A minibinder against a bacterial DUF6922 domain

The target was a bacterial protein containing a DUF6922 domain. Its site was a largely helical surface, rich in aromatic side chains and bordered by loops.

Target sequence: MNKIPEKLQVLFPSTEIQNLDTKKDKNYIIQTLVKNSTLEGWNWMLKNYSSEDISSTIKKSRILTPKEIYFWCYYLNIPQKEVLCLNKDLQKMPRTSWAY

Starting 94-residue binder: GEEEVRRLLRRVKREVEEAAEAGRAEEAVERLQRRHPHLFQGLIGIAADHLMKFRERGAESEEAKREFVESFMKFFESLALGQAQVEAEEAAAN

All structures and outcomes here were computed rather than measured, and real binding may differ. The binder's fourth helix lay along target Y70, F71, Y74 and Y75, its third helix approached target W42, and the loop before that helix reached target K67. Each round introduced mutations into the template, the best binder up to that point, and was judged against it.

In the I44L/K74Q variant, the predicted interaction with the target was greatly weakened, and no reliable pose emerged. Binder I44 had made no lasting contact, whereas binder K74 had packed against target Y75 and hydrogen-bonded to its backbone. The shorter glutamine may have served less well there, although the mutations were not separated.

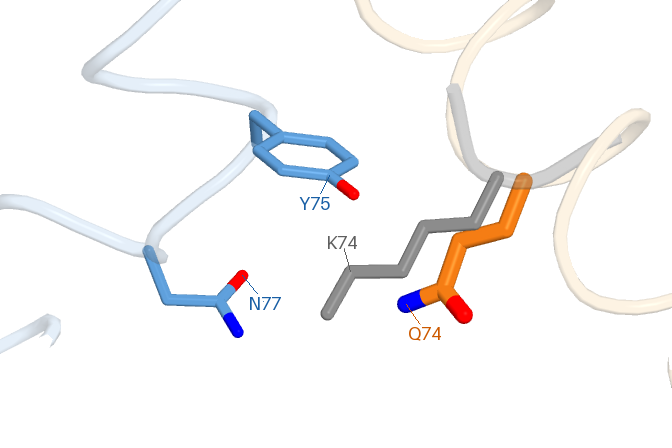
K74Q near target Y75 and N77, with the old side chain gray, the new one orange and target residues blue. Throughout, dashed lines are the polar contacts of just the one model drawn; the description keeps to bonds found in a majority of the models.

For K74H/G82D, the bottom line was far poorer predicted binding, again without a dependable pose. Binder G82 had only grazed target Y70, F71 and Y74, so aspartate would have pushed a charge toward aromatic rings. That, or the loss of the binder's lysine against target Y75, could have been responsible.

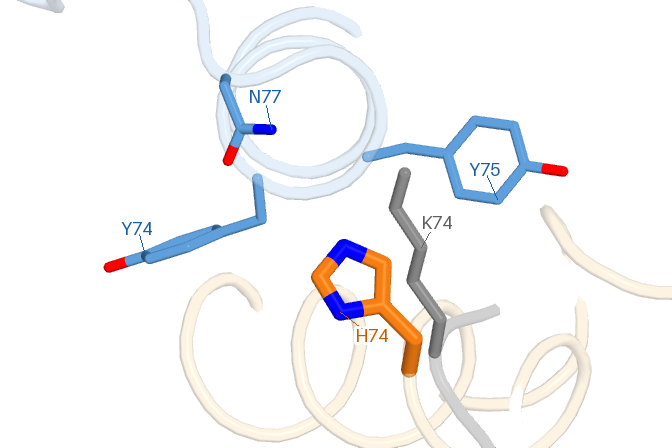
K74H beside target Y74, Y75 and N77.

Carrying L79T/L81Y, the binder was expected to attach far less firmly, and its placement became uncertain. Binder L79 had rested on target F71, and binder L81 on target Y74. Threonine offers less nonpolar surface and suits a helix poorly, while tyrosine needs more room, so either could have disturbed the fit.

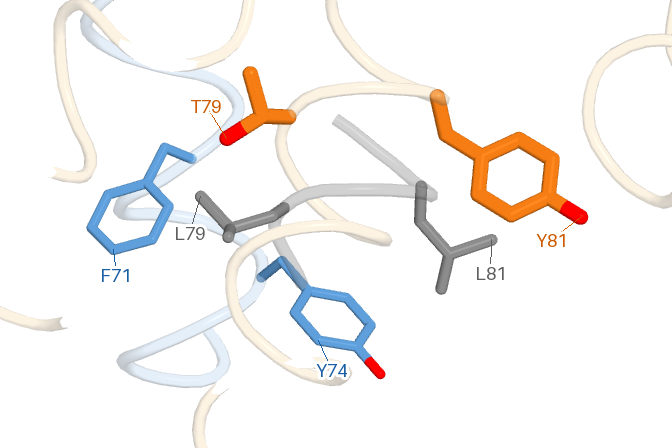
L79T and L81Y with target F71 and Y74.

Next to the template, the G82A variant bound better in the model. Where glycine had hardly reached the target, alanine packed against target Y70 and F71. Binder Q83 also gained a hydrogen bond to target K67, while binder E89 stopped packing on target Y70. The added methyl probably filled a small gap, and alanine also favors a helix more than glycine does. This variant became the template.

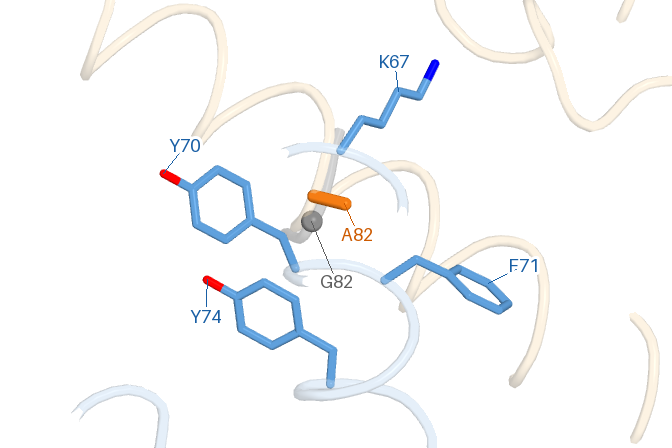
G82A among target K67, Y70, F71 and Y74.

Grafting V86I/E89R onto the template greatly loosened its predicted grip. Binder V86 had packed against target K67 and Y70, and binder E89 had brushed Y70, but neither replacement held a contact. The binder shifted, losing the hydrogen bonds from its H38, L39 and Q83 to target K67. The larger isoleucine may not have fitted the space that valine occupied.

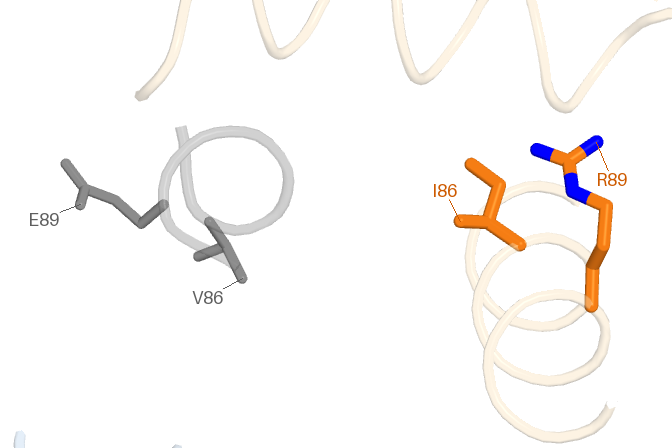
V86I and E89R, with no target residue near enough to be drawn.

D49N/E89K appeared to have little effect on modelled binding, and the template was kept. Binder D49 had packed against target L39 and hydrogen-bonded to its backbone, whereas asparagine only skimmed target L39, N43 and L46. At binder position 89, lysine touched target Y70 as lightly as glutamate had. Neither acidic group seemed essential.

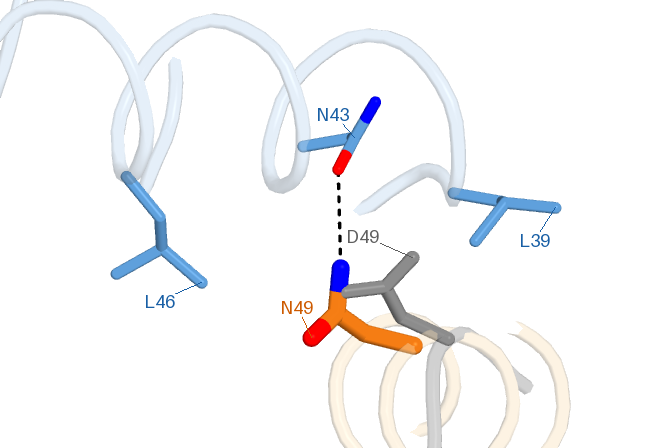
D49N near target L39, N43 and L46.

In the I46M/A82E variant, the computed interaction was much weaker, with no trustworthy pose. Binder I46 had packed against target W42, and methionine exchanged its compact branched shape for a flexible chain. Glutamate placed bulk and charge where the binder's alanine had met target Y70 and F71. This echoed the earlier round with aspartate, though both had involved a second mutation.

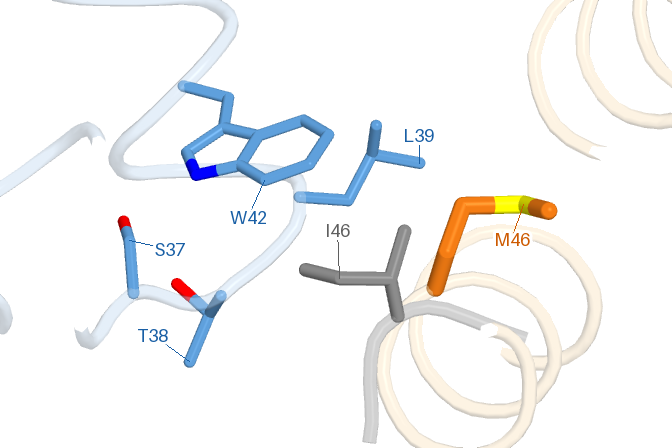
I46M beside target S37, T38, L39 and W42.

The net result of H38Y/L43E was essentially unchanged predicted binding, so neither was retained. Binder residue 38 kept its hydrogen bond to target K67, as suits a bond made through the backbone. Binder residue 43 traded packing on target F71 for a salt bridge with K67, and the gain may simply have offset the loss.

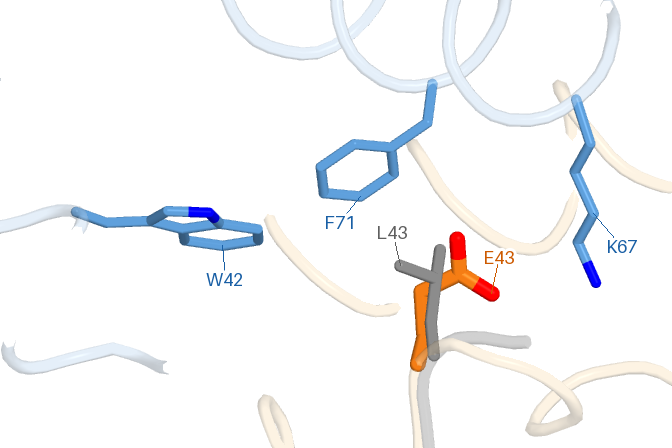
L43E with target W42, K67 and F71.

With Q85F, the binder was predicted to attach much less firmly and could not be placed with confidence. Binder Q85 had packed on target Y70 while hydrogen-bonding to target Y74 and Q80. Phenylalanine is bulkier and cannot make those bonds. Despite its aromatic neighbors, this position apparently called for a polar tip.

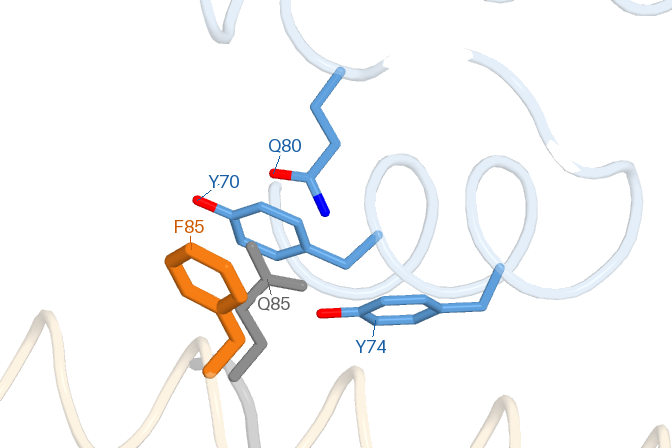
Q85F among target Y70, Y74 and Q80.

Compared with the template, the A82Q/Q85E variant bound far worse in the prediction and had no settled pose. Glutamine at binder position 82 probably crowded target Y70 and F71. Glutamate at 85 kept the shape of the original glutamine but added a charge and could no longer donate a side-chain hydrogen bond. Either change might have sufficed.

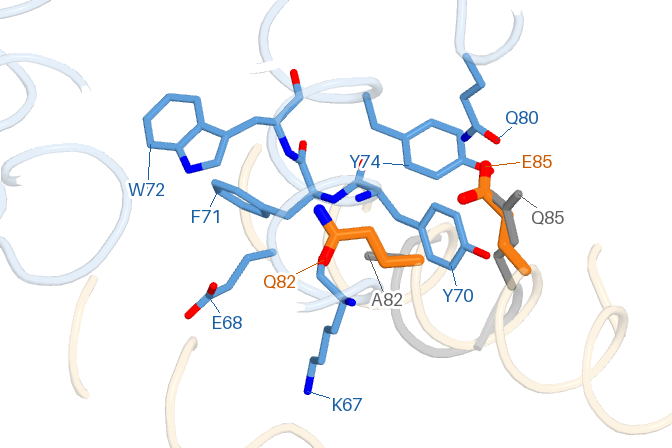
A82Q and Q85E with target residues including Y70, F71, Y74 and Q80.

Introducing A82L sharply loosened the modelled grip and left no credible pose. This single mutation removed the binder's alanine from against target Y70 and F71 without adding charge or polarity. Size was therefore the likely problem, consistent with the rounds containing aspartate, glutamate or glutamine here. The space seemed to admit a methyl group and little more.

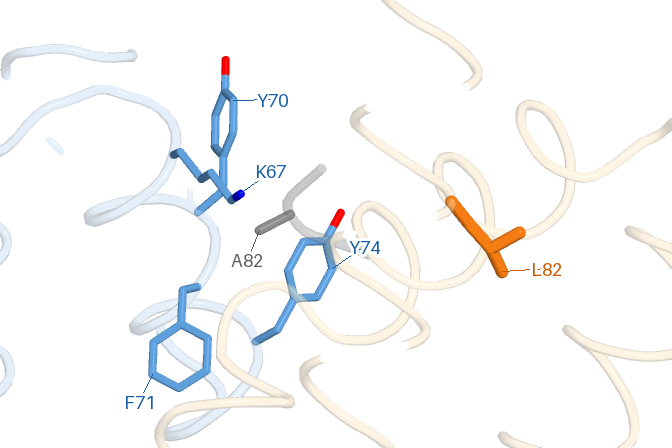
A82L among target K67, Y70, F71 and Y74.

L39V/K53M appeared to impair predicted binding. The backbone hydrogen bonds from binder residues 39 and 38 to target K67 both disappeared, perhaps because the branched valine altered the loop. Methionine gave up the salt bridge from binder K53 to target E40 and found no replacement. New contacts from binder A82 to target Y74 and from binder E89 to target Y70 did not compensate.

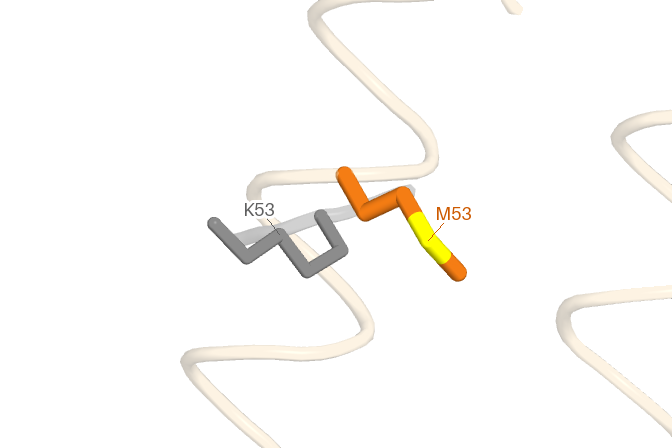
K53M, with no target residue within drawing range.

In the H50A/S78L variant, the interaction was predicted to weaken. Alanine lost the packing of binder H50 on target L39, and binder D49 stopped packing there too. At binder position 78, leucine still met target F71, Y74 and Y75 but lacked serine's hydrogen bond to the Y75 backbone. A larger nonpolar group thus gained no new partners, although its share of the decline was unclear.

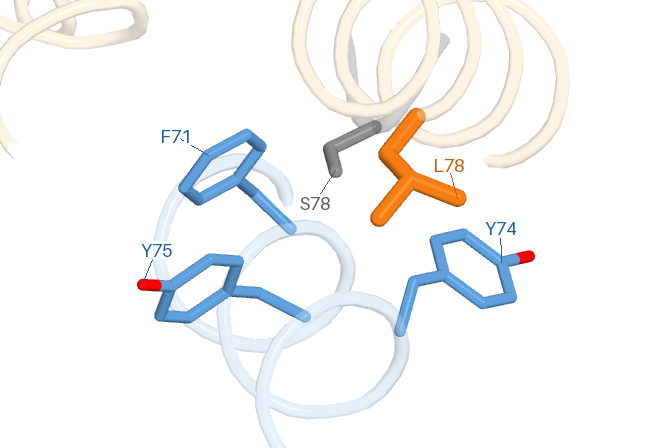
S78L against target F71, Y74 and Y75.

For L43S/Q83M, the upshot was about the same computed binding, and the template stood. Serine abandoned the contact of binder L43 with target F71. Methionine at binder position 83 packed against target K67 instead of hydrogen-bonding to it, and binder E89 regained its packing on target Y70. Both mutated positions seemed fairly tolerant.

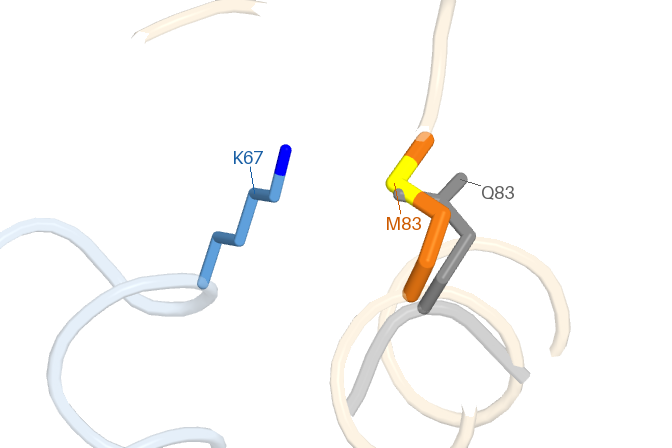
Q83M beside target K67.

Bearing L39D/K74M, the binder was expected to hold the target less firmly. Aspartate formed a salt bridge with target K67, but the backbone bonds from binder residues 38 and 39 to that lysine were lost, as was the packing of binder D49 on target L39. Methionine at binder position 74 still packed on target Y75, which pointed tentatively to the loop. As with valine, replacing binder L39 coincided with the loss of those backbone bonds.

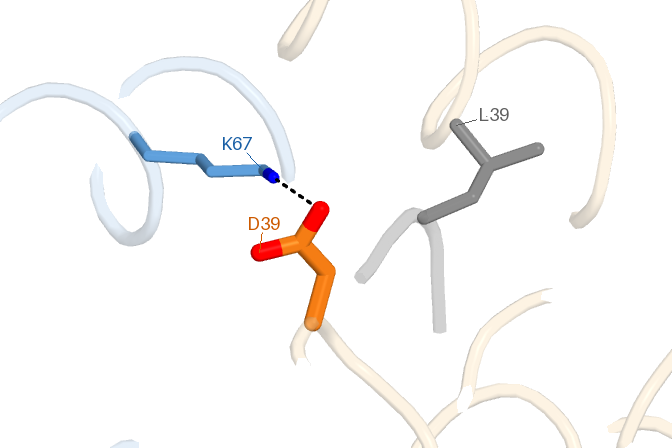
L39D near target K67.

Beside the template, the E89R variant was predicted to bind about equally well, and it was not adopted. Arginine packed on target P66, where the binder's glutamate had only grazed target Y70. Since this mutation was harmless alone, the earlier collapse of V86I/E89R probably arose from V86I or from the combination.

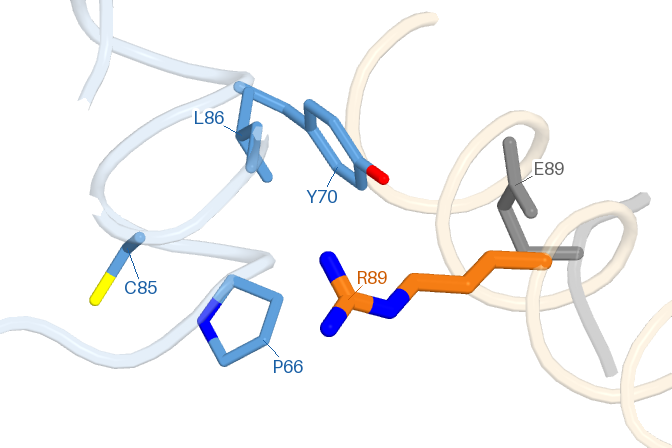
E89R with target P66, Y70, C85 and L86.

Adding I44E/D49Y to the template greatly improved its predicted grip. Binder residue 44 made no lasting contact before or after. At binder position 49, tyrosine gave up aspartate's hydrogen bond to the backbone of target L39 but spread across target L39, W42, N43 and L46. Binder E89 also packed on and hydrogen-bonded to target Y70. A broad ring covering this mostly nonpolar patch was the likeliest explanation, though tyrosine was never tested alone. Both mutations entered the template.

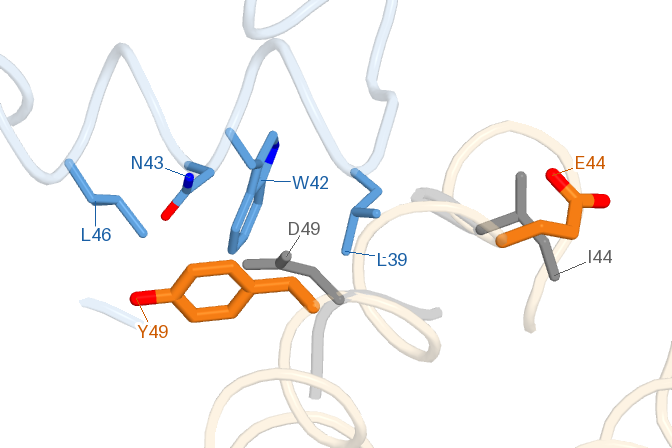
D49Y and I44E, with target L39, W42, N43 and L46.

M52V/S78M appeared to impair modelled binding severely. Valine at binder position 52 kept contact with target L39 but no longer reached target N43. Methionine at binder position 78 lost both the packing and the backbone hydrogen bond that serine had made with target Y75. Binder K74 also left Y75, binder I46 left target S37, and binder E89 lost its hydrogen bond to target Y70. Together with the leucine result, this suggested that position 78 needed a small hydrogen-bond donor.

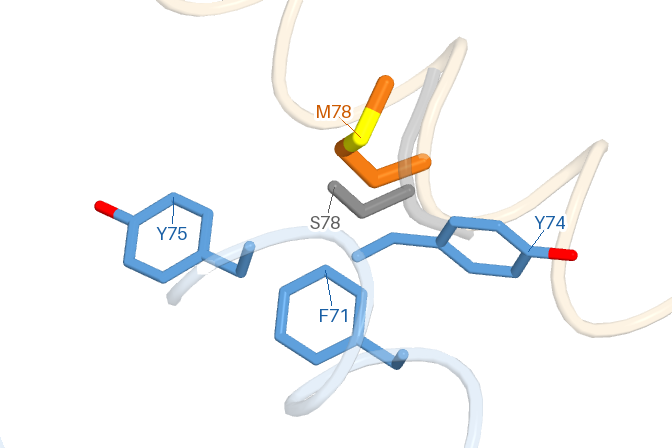
S78M against target F71, Y74 and Y75.

In the H38A/L43K variant, the predicted interaction was strengthened. Alanine at binder position 38 lost the backbone hydrogen bond to target K67 and only brushed that residue. Lysine at binder position 43 kept leucine's packing on target F71 and extended it to target W72. Its long aliphatic stem may have suited those rings, but neither mutation was isolated. Both were kept.

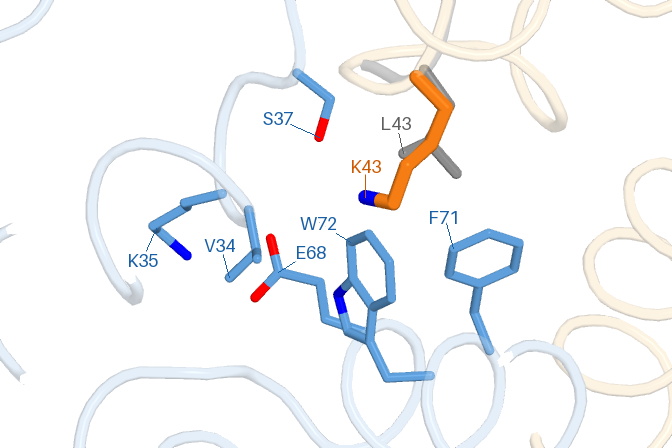
L43K with target residues including K35, E68, F71 and W72.

That variant was the best overall. It carried H38A/L43K/I44E/D49Y/G82A, had a confidently modelled interface, and was predicted to bind far better than the starting design.

Final binder: GEEEVRRLLRRVKREVEEAAEAGRAEEAVERLQRRHPALFQGKEGIAAYHLMKFRERGAESEEAKREFVESFMKFFESLALAQAQVEAEEAAAN

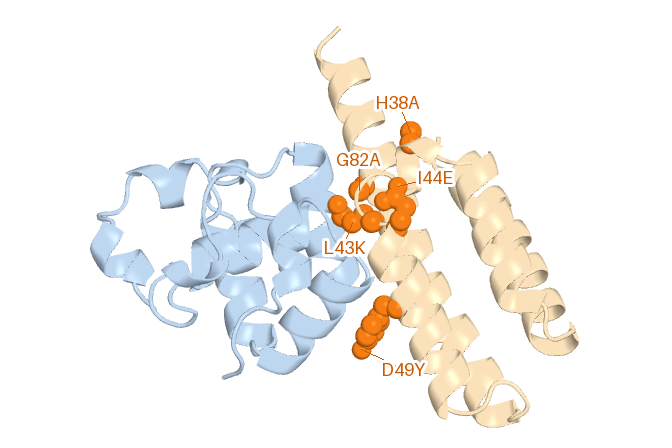
The final complex, with the target pale blue, the binder pale orange and side chains that differ from the start as orange spheres.

Against target Y70, F71, Y74 and Y75, the predictions favored a closely fitted helix. They preferred alanine at binder position 82, serine at 78 to bond to the target Y75 backbone, and glutamine at 85 to bond to target Y74 and Q80. Binder F75, L79, L81 and V86 supplied the surrounding nonpolar packing, and binder K74 lay against target Y75, although none of these was varied alone.

Around target L39, W42 and L46, the predictions favored broader coverage, with a large aromatic residue at binder position 49 flanked by binder I46, A48 and M52. The backbones of binder G42 and G45 hydrogen-bonded to that of target S37, and binder H50 bonded to target Y75. The best design had lysine at 43, lying on target F71 and W72, while positions 38, 83 and 89 accepted varied chemistry.

The predictions argued against anything larger than alanine at binder position 82 and against phenylalanine at 85. Less directly, they disfavored glutamate at 85, bulky nonpolar residues at 78, isoleucine at 86 and replacement of binder L39. New salt bridges to target K67 came with no predicted gain, whereas every improvement came with added packing against the target's aromatic and nonpolar side chains.